An antibody Fv against the antiterminator Rof

The antibody covered a surface of Rof, a transcriptional antiterminator from Gammaproteobacteria, made mostly of beta strands and a long loop near the C-terminus. The patch mixed aromatic and other nonpolar side chains with lysines, acidic residues and exposed backbone.

Target sequence: MVTCAQHDYIEIACLYQISVCLELEHGEFVKGIALDTAYDQQKRHCILINTDEGDQWIPIDSLCAMHAMSKNPHFSEIYFQ

Starting antibody: VH: DVQLQESGPSLVKPSQTLSLTCSVTGDSVTRDVWSWIRKFPGNRLEYMGYVFYDGETDYNPSLKSRISITRDTSKNQYYLDLNSVTTEDTATYYCANQIFNYWGQGTLVTVSA VL: DIVLTQSPATLSVTPGNSVSLSCRASQSVLNVLHWYQQKSHESPRLLIKAASILESGIPSRFSGSGSGTDFTLSINSVETEDFGMYFCQQRLGWVTTFGGGTKLEIK

Predicted structure:
Amino acid sequence: MVTCAQHDYIEIACLYQISVCLELEHGEFVKGIALDTAYDQQKRHCILINTDEGDQWIPIDSLCAMHAMSKNPHFSEIYFQ
Amino acid sequence: DVQLQESGPSLVKPSQTLSLTCSVTGDSVTRDVWSWIRKFPGNRLEYMGYVFYDGETDYNPSLKSRISITRDTSKNQYYLDLNSVTTEDTATYYCANQIFNYWGQGTLVTVSA
Amino acid sequence: DIVLTQSPATLSVTPGNSVSLSCRASQSVLNVLHWYQQKSHESPRLLIKAASILESGIPSRFSGSGSGTDFTLSINSVETEDFGMYFCQQRLGWVTTFGGGTKLEIK
Repeated sequence: MVTCAQHDYIEIACLYQISVCLELEHGEFVKGIALDTAYDQQKRHCILINTDEGDQWIPIDSLCAMHAMSKNPHFSEIYFQ
Repeated sequence: DVQLQESGPSLVKPSQTLSLTCSVTGDSVTRDVWSWIRKFPGNRLEYMGYVFYDGETDYNPSLKSRISITRDTSKNQYYLDLNSVTTEDTATYYCANQIFNYWGQGTLVTVSA
Repeated sequence: DIVLTQSPATLSVTPGNSVSLSCRASQSVLNVLHWYQQKSHESPRLLIKAASILESGIPSRFSGSGSGTDFTLSINSVETEDFGMYFCQQRLGWVTTFGGGTKLEIK
């Protein structure tokens, strides 16, 4: 469950198009530029990541961590637990 | 799997520049954030700096006037330069990635006249 | 800088007994606190992420707890391979910092 404070960092990453490394369940990683959030057809809140292989929508509830890959004044890493 | 290997001199004289190389295999140096960490005698660990995904750097303020971290994408390496060293810079130097799940083996650098 | 204070500096234990190691931060680091083990002549090894998440491949006798400023690494039934240095690290701030370490040694 992502708290309100943790969700704010997801919105910040998208607002400033921060390059991030998303750590998913079971140790999978997705690297790219955070672009946007939206709800999918199943009403899951997702983050849009522009990766080297194209855009991907990732359910926010599947995130374990978000690591900043570019220098920014807002965060270095966030764990969602 | 990503592997990191430090290389450079084991002995440096005071006032000189300490220069180390980290060779990266298993990933591109442009696809992670890369750091230098050192461990002093007495086991104190100190973050030195990062080079980010886009090539920007961030340094420990305690070292900011003396440190430079750069990278060479054609050799898949990144570098540490530490200027004006003293005996207090004697330490084991490690390279590591952003989340510190990959570390080099470490290289001991002694600063001595 | 966020200062991490580890205690005790040295902890002597008989194998088979359990121990707890403390890490205190000078200001809240939320849960962005990691634990490492370093044996002689080896690189640091990540044990615990984000206060309580066990890294893949680390034995389940290791566990972590805490949030904010007070954190604990627990080792249930210490084995001879567990002796060495233990460090905490915060990565909430851009200037990542480490604690001074706790040496775990055989009693």

Numbering runs sequentially along each chain, without an antibody scheme. Antibody residues are labelled heavy-chain or light-chain, and unlabelled residues belong to Rof. All structures and binding effects were computed, and none was measured.

At the start, the heavy chain lay over Lys31 and the stretch from His67 to Lys71, while the light chain met mainly Ser76, Glu77 and Tyr79. Each round altered the baseline, the best design up to that point.

Round 1 combined heavy-chain R31H and D58W, and computed binding fell sharply. In CDR-H1, heavy-chain Arg31 had formed a salt bridge with Asp52, and in CDR-H2, heavy-chain Asp58 had formed one with Lys71. The variant could not be placed reliably, so the roles of lost charge and added bulk remained unclear.

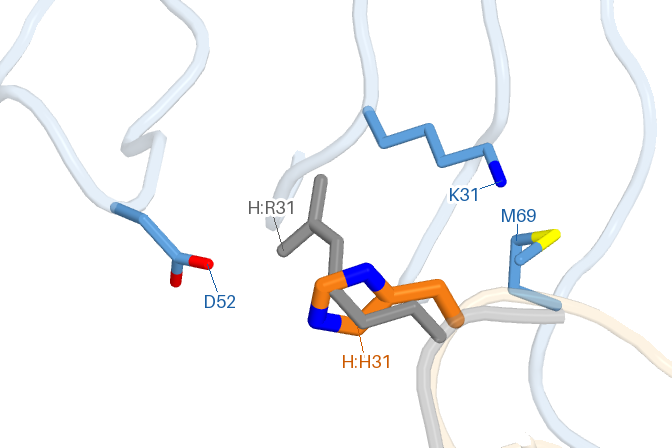
Heavy-chain R31H, overlaid on the earlier pose near Lys31, Asp52 and Met69, with the old side chain gray, the new one orange and target residues blue. Each close-up shows one of several predicted models, with close polar atoms joined by dashes; the text follows the consensus of the predictions, so the two can differ.

Round 2 introduced heavy-chain R31Q, D54N and I99V with light-chain G93V, and computed binding went up. Heavy-chain Gln31 gave up the Asp52 salt bridge but kept the backbone hydrogen bond to Lys31, suggesting that the bridge was dispensable. Heavy-chain Val99 kept His67 and lost Phe29, while the other new side chains only grazed Rof. In CDR-L3, light-chain Arg91 and Leu92 now paired backbone to backbone with Glu77 and Ser76. No single change could be credited, and all four entered the baseline.

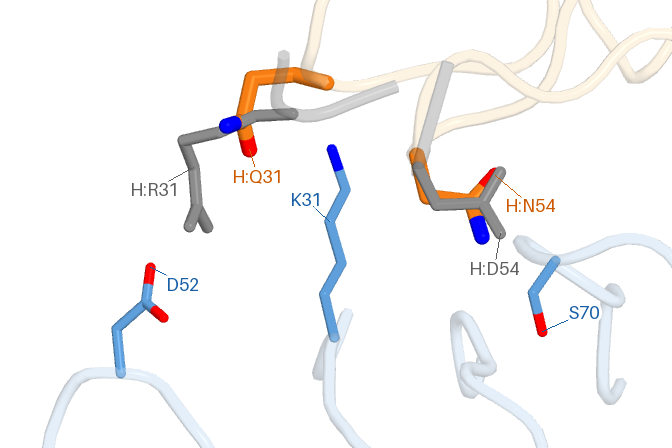
Heavy-chain R31Q and D54N near Lys31, Asp52 and Ser70.

In round 3, heavy-chain F52I and N54D with light-chain A50V and R91K were expected to reduce affinity greatly. Heavy-chain Phe52 had rested on Met69, Ser70 and Lys71, light-chain Ala50 on Tyr79, and light-chain Arg91 had paired with Glu77. With no dependable model of the complex, the loss could not be traced to any one of them.

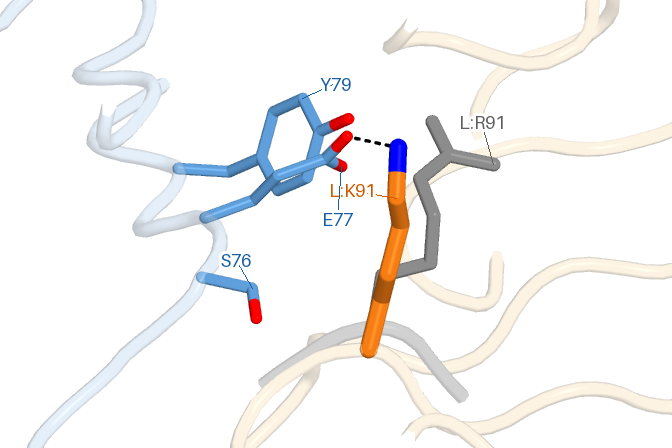
Light-chain R91K beside Ser76, Glu77 and Tyr79.

Heavy-chain Q31R, Q98L and V99I with light-chain V93T, in round 4, left computed binding about level. The Asp52 salt bridge and Phe29 contact returned, and heavy-chain Leu98 exchanged a hydrogen bond to the Ala68 backbone for packing against His67. The backbone pairing with Ser76 and Glu77 was lost, however, so gains and losses may have cancelled. The baseline stood.

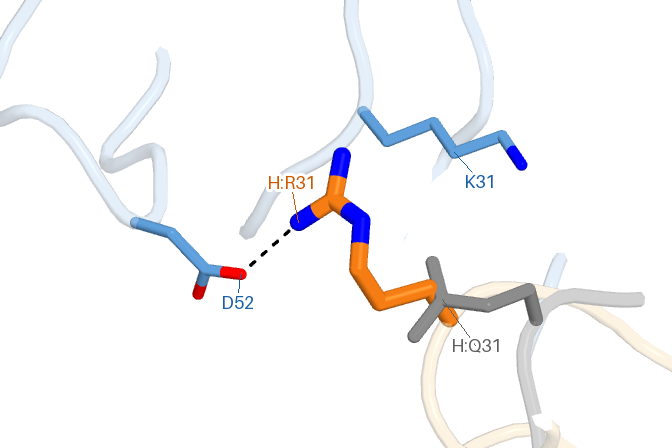
Heavy-chain Q31R with Lys31 and Asp52.

Round 5 paired heavy-chain Y53K and V99N, with no appreciable effect on predicted affinity. The lysine still lay against Met69, probably through its aliphatic stem, but lacked the tyrosine's contact with Ser19. The asparagine hydrogen-bonded to His67 where valine had packed. Polar residues seemed tolerable here, but neither was kept.

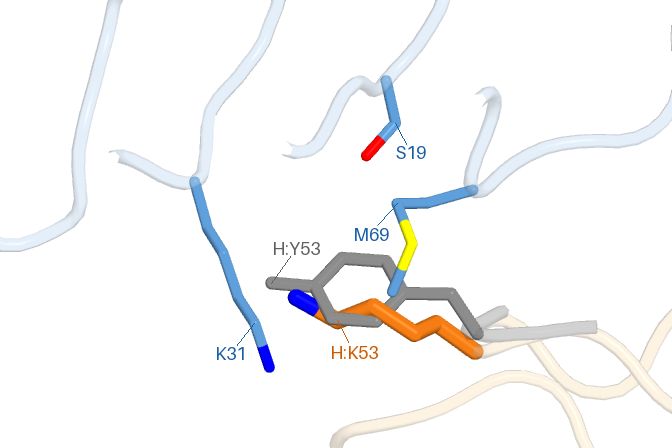
Heavy-chain Y53K near Ser19, Lys31 and Met69.

Round 6 made light-chain I53N alone, and computed binding stayed much the same. This CDR-L2 position traded packing against the terminal Gln81 for a hydrogen bond to its backbone, apparently an even exchange, and the isoleucine remained.

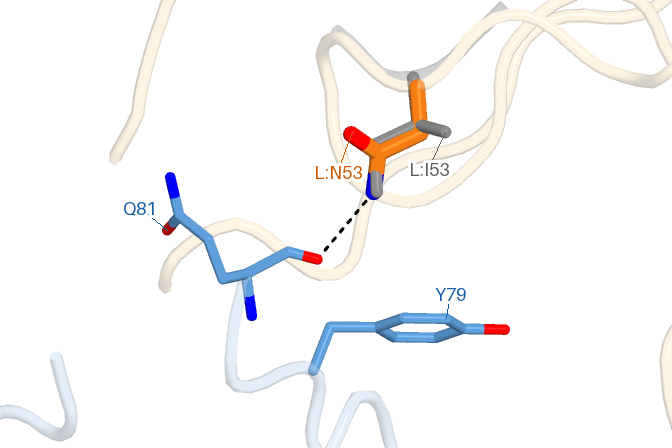
Light-chain I53N near Tyr79 and Gln81.

With heavy-chain D58Y and light-chain N31K in round 7, computed binding went down. The tyrosine only brushed Lys71, against which the aspartate had packed, and offered it no opposite charge. The lysine lost the asparagine's faint contacts with Gln6, Tyr79 and Gln81. Either could have been responsible, and new hydrogen bonds from light-chain Trp94 to the Asn72 and Phe75 backbone did not compensate.

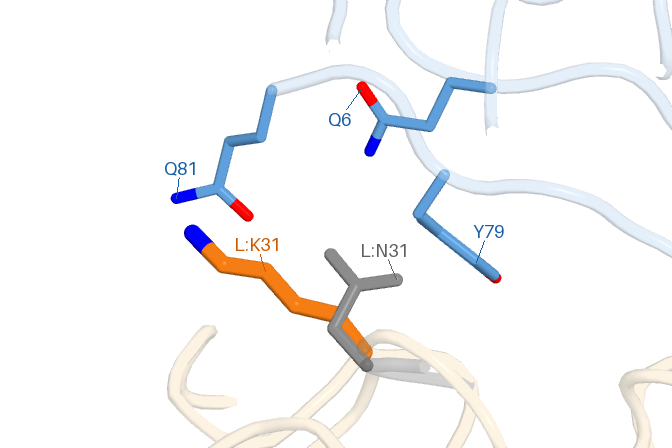
Light-chain N31K near Gln6, Tyr79 and Gln81.

Round 8 brought the single change light-chain W94F, which was expected to enhance affinity. In the baseline, this CDR-L3 tryptophan had only skimmed Ser76, whereas phenylalanine settled against Ala68, Phe75 and Ser76. The smaller, wholly nonpolar ring probably fitted this part of the loop better. Light-chain Asn31 also gained a hydrogen bond to the Tyr79 backbone, and the variant became the baseline.

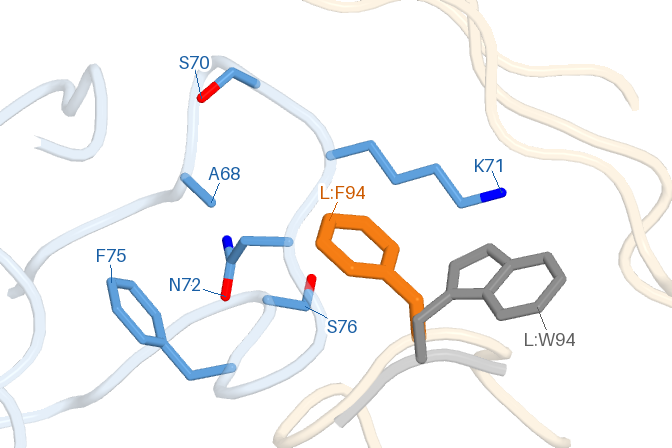
Light-chain W94F beside Ala68, Phe75, Ser76 and neighboring loop residues.

Round 9, light-chain V32K with R91T, sent computed binding steeply down. Light-chain Val32 had packed against Glu77 and Tyr79, beside the salt bridge from light-chain Arg91 to Glu77. Threonine cannot make that bridge, and a long, charged lysine may have suited the valine's place poorly. These remain inferences, since no trustworthy pose emerged.

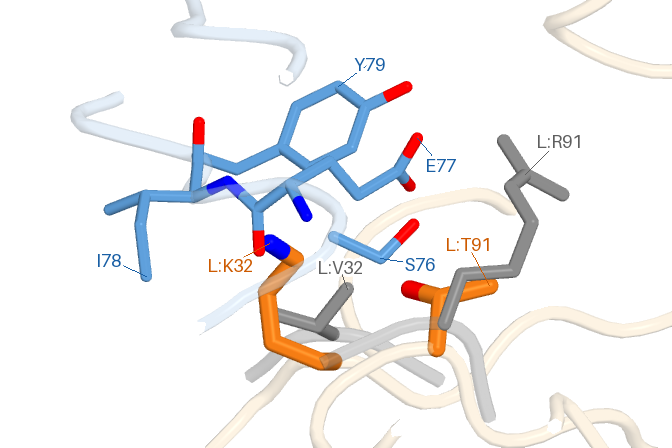
Light-chain V32K and R91T, overlaid on the earlier pose near Ser76, Glu77, Ile78 and Tyr79.

Round 10 joined heavy-chain Q31R, Q98L and V99I to light-chain F94W, and predicted affinity dropped heavily. The heavy-chain changes made the same contacts as in round 4. The tryptophan hydrogen-bonded to the Asn72 backbone and met Ser76, but lacked the phenylalanine's packing on Ala68 and Phe75. Given round 8, this reversal probably explained at least part of the loss.

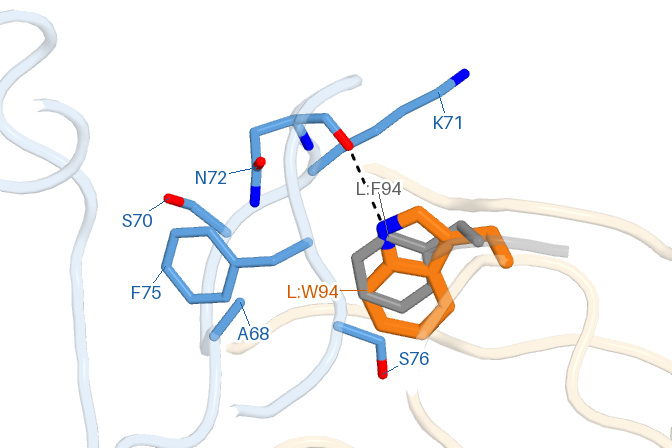
Light-chain F94W near Ala68, Asn72, Phe75 and Ser76.

In round 11, light-chain L30F, A50S, R91Y and L92F lowered computed binding by a wide margin. The original residues had engaged Tyr9, Tyr79, Glu77 and Ser76, respectively. The variant had no convincing placement, though removing the charge opposite Glu77 while crowding in aromatic rings was a plausible cause.

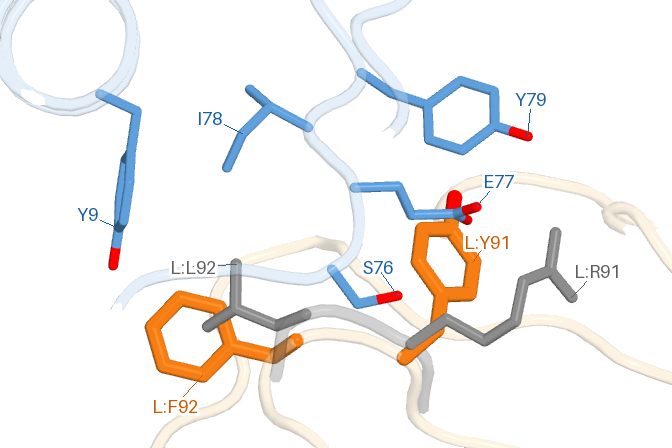
Light-chain R91Y and L92F, overlaid on the earlier pose near Tyr9, Ser76, Glu77 and Tyr79.

Round 12 tried light-chain I53N on the newer baseline, and predicted affinity hardly moved. A glancing contact with Gln81 became a hydrogen bond to its backbone, while heavy-chain Asp58 lost its salt bridge with Lys71. The asparagine again was not adopted.

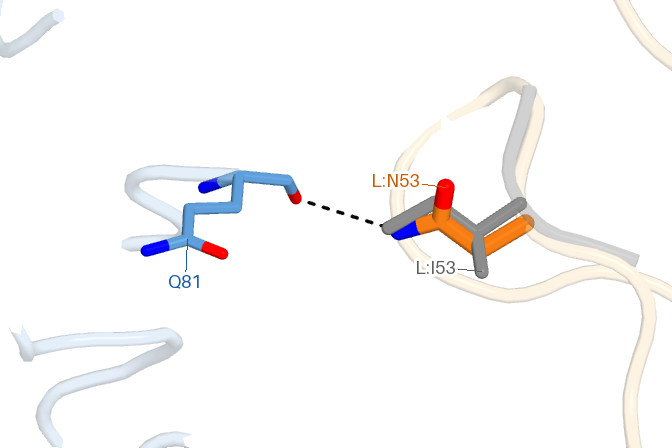
Light-chain I53N beside Gln81.

Light-chain A50V, alone in round 13, was expected to reduce affinity. Valine packed against Tyr79 as alanine had, but light-chain Asn31 lost its hydrogen bond to the Tyr79 backbone. The branched side chain may have been too large for so close an approach.

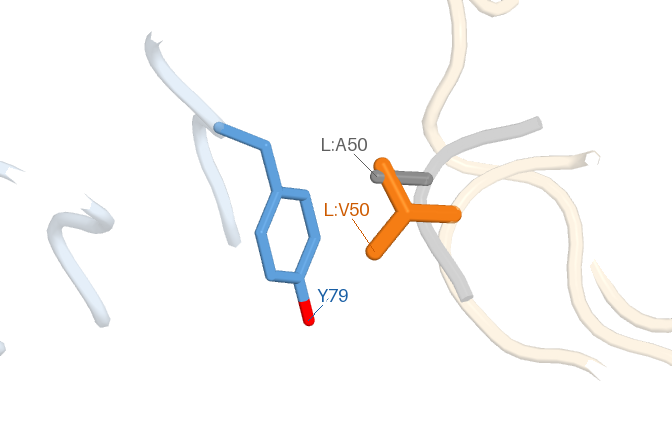
Light-chain A50V against Tyr79.

Round 14 combined heavy-chain N54D with light-chain R91K, and computed binding rose. The lysine preserved the arginine's packing, salt bridge and backbone pairing with Glu77, and added a backbone hydrogen bond to Ser76. The aspartate made no lasting contact. Elsewhere, heavy-chain Gln31, Tyr53 and Glu56 gained contacts with Lys31, Ser19 and Lys71, while heavy-chain Asp58 lost its salt bridge and heavy-chain Gln98 its hydrogen bond. The pair entered the baseline with their contributions unseparated. Both had appeared in round 3, which pointed to heavy-chain F52I, light-chain A50V or both as the trouble there.

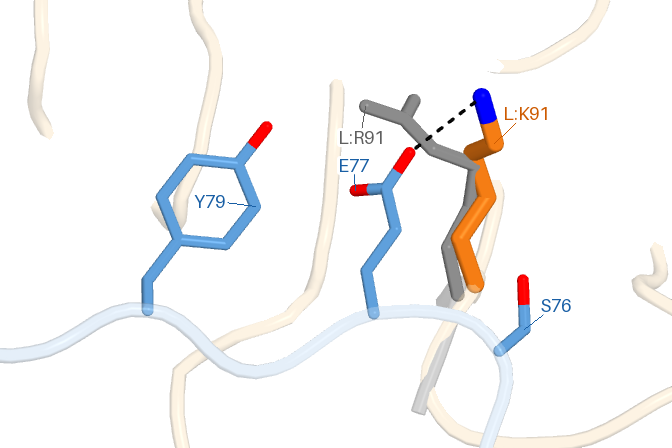
Light-chain R91K with Ser76, Glu77 and Tyr79.

Round 15, heavy-chain Y53F with light-chain L92V, made little difference to computed binding. Phenylalanine still covered Ser19 and Met69 and also reached Ser70, so the hydroxyl seemed unnecessary. Both positions kept their backbone pairing, with Met69 and Ser76 respectively, which needs no particular side chain. The baseline was retained.

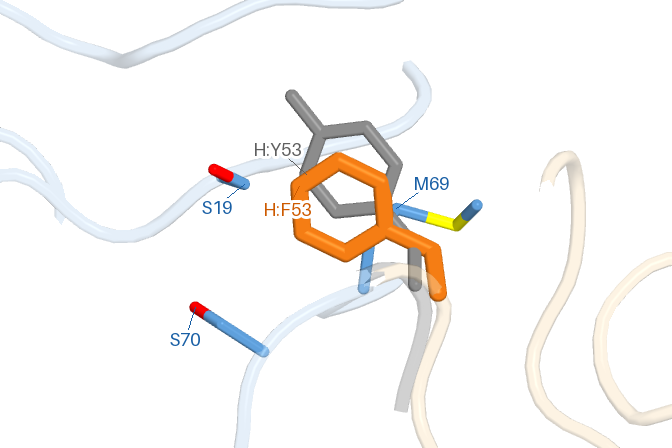
Heavy-chain Y53F near Ser19, Met69 and Ser70.

In round 16, heavy-chain V99S and F100Y with light-chain A50V and F94N produced a large fall in computed binding. The CDR-H3 pair lost its hold on Cys21, His67 and Phe29, and light-chain Asn94 merely grazed Ser76, leaving Ala68 and Phe75. Lost nonpolar packing on both chains probably added to the cost of the valine seen in round 13.

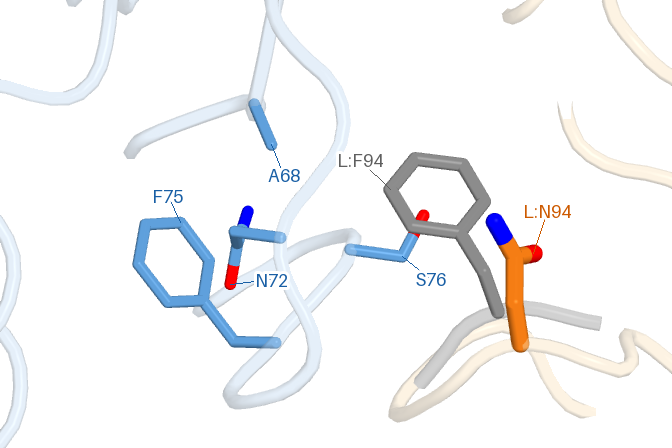
Light-chain F94N near Ala68, Asn72, Phe75 and Ser76.

Heavy-chain F100R and light-chain V93I, in round 17, were predicted to leave affinity essentially unchanged. Arginine packed against Phe29 in place of the ring, as its long stem and flat guanidinium group allow. The isoleucine, like the valine, stayed at the fringe near His74 and Ser76. Neither was carried forward.

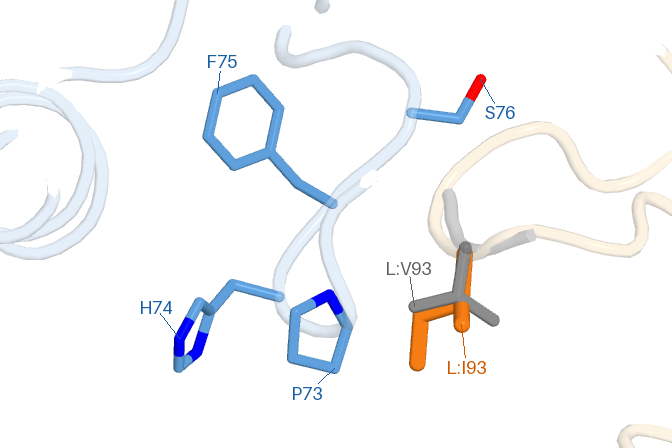
Light-chain V93I near Pro73, His74, Phe75 and Ser76.

Round 18 made heavy-chain V33L, T57L and F100P with light-chain V32I, and computed binding declined. Heavy-chain Leu33 loosened the packing on Met69 and the proline lost Phe29, although heavy-chain Val99 picked that contact up. Heavy-chain Leu57 kept the backbone hydrogen bond to Lys71, and light-chain Ile32 added Ile78 to its contacts. The heavy-chain losses seemed the likelier cause, but none was isolated.

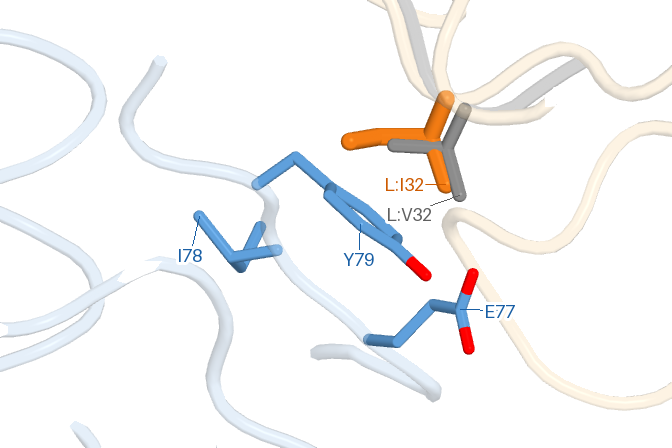
Light-chain V32I against Glu77, Ile78 and Tyr79.

The best design overall came from round 14, with a confidently modelled interface and computed binding far above the start. It carried heavy-chain R31Q and I99V and light-chain R91K, G93V and W94F, with heavy-chain position 54 back at aspartate.

Final antibody: VH: DVQLQESGPSLVKPSQTLSLTCSVTGDSVTQDVWSWIRKFPGNRLEYMGYVFYDGETDYNPSLKSRISITRDTSKNQYYLDLNSVTTEDTATYYCANQVFNYWGQGTLVTVSA VL: DIVLTQSPATLSVTPGNSVSLSCRASQSVLNVLHWYQQKSHESPRLLIKAASILESGIPSRFSGSGSGTDFTLSINSVETEDFGMYFCQQKLVFVTTFGGGTKLEIK

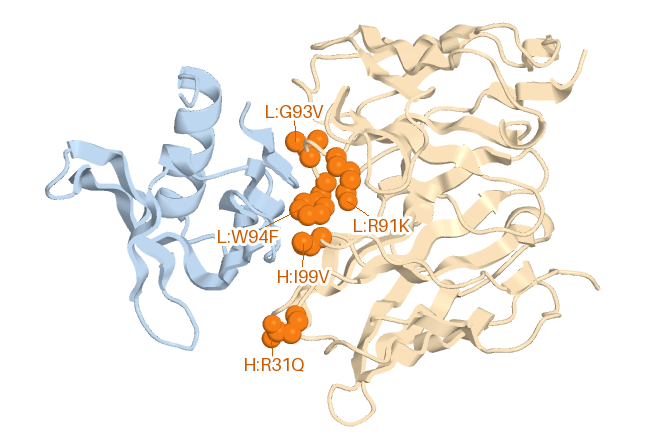
The whole final complex, with Rof pale blue, the antibody pale orange and side chains that differ from the start as orange spheres.

On the light chain, the predictions favored phenylalanine at position 94 against Ala68, Phe75 and Ser76, and a small alanine at 50 against Tyr79, the two preferences backed by single changes. They also favored a positive charge at light-chain 91 facing Glu77, backbone pairing from 91 and 92, and a compact nonpolar residue at 32. Light-chain His34 and Lys49, never varied, met Glu77 and Glu23. On the heavy chain, the favored design had Val33 and Phe52 over Met69, Asp58 beside Lys71, Gln31 hydrogen-bonding to Lys31, and side chains at 99 and 100 that reached His67 and Phe29. Position 53 on either chain and light-chain 93 were forgiving. The predictions argued against enlarging light-chain 50 and, less directly, against removing the charge opposite Glu77, placing bulky aromatics at heavy-chain 58, or giving up nonpolar packing at light-chain 94.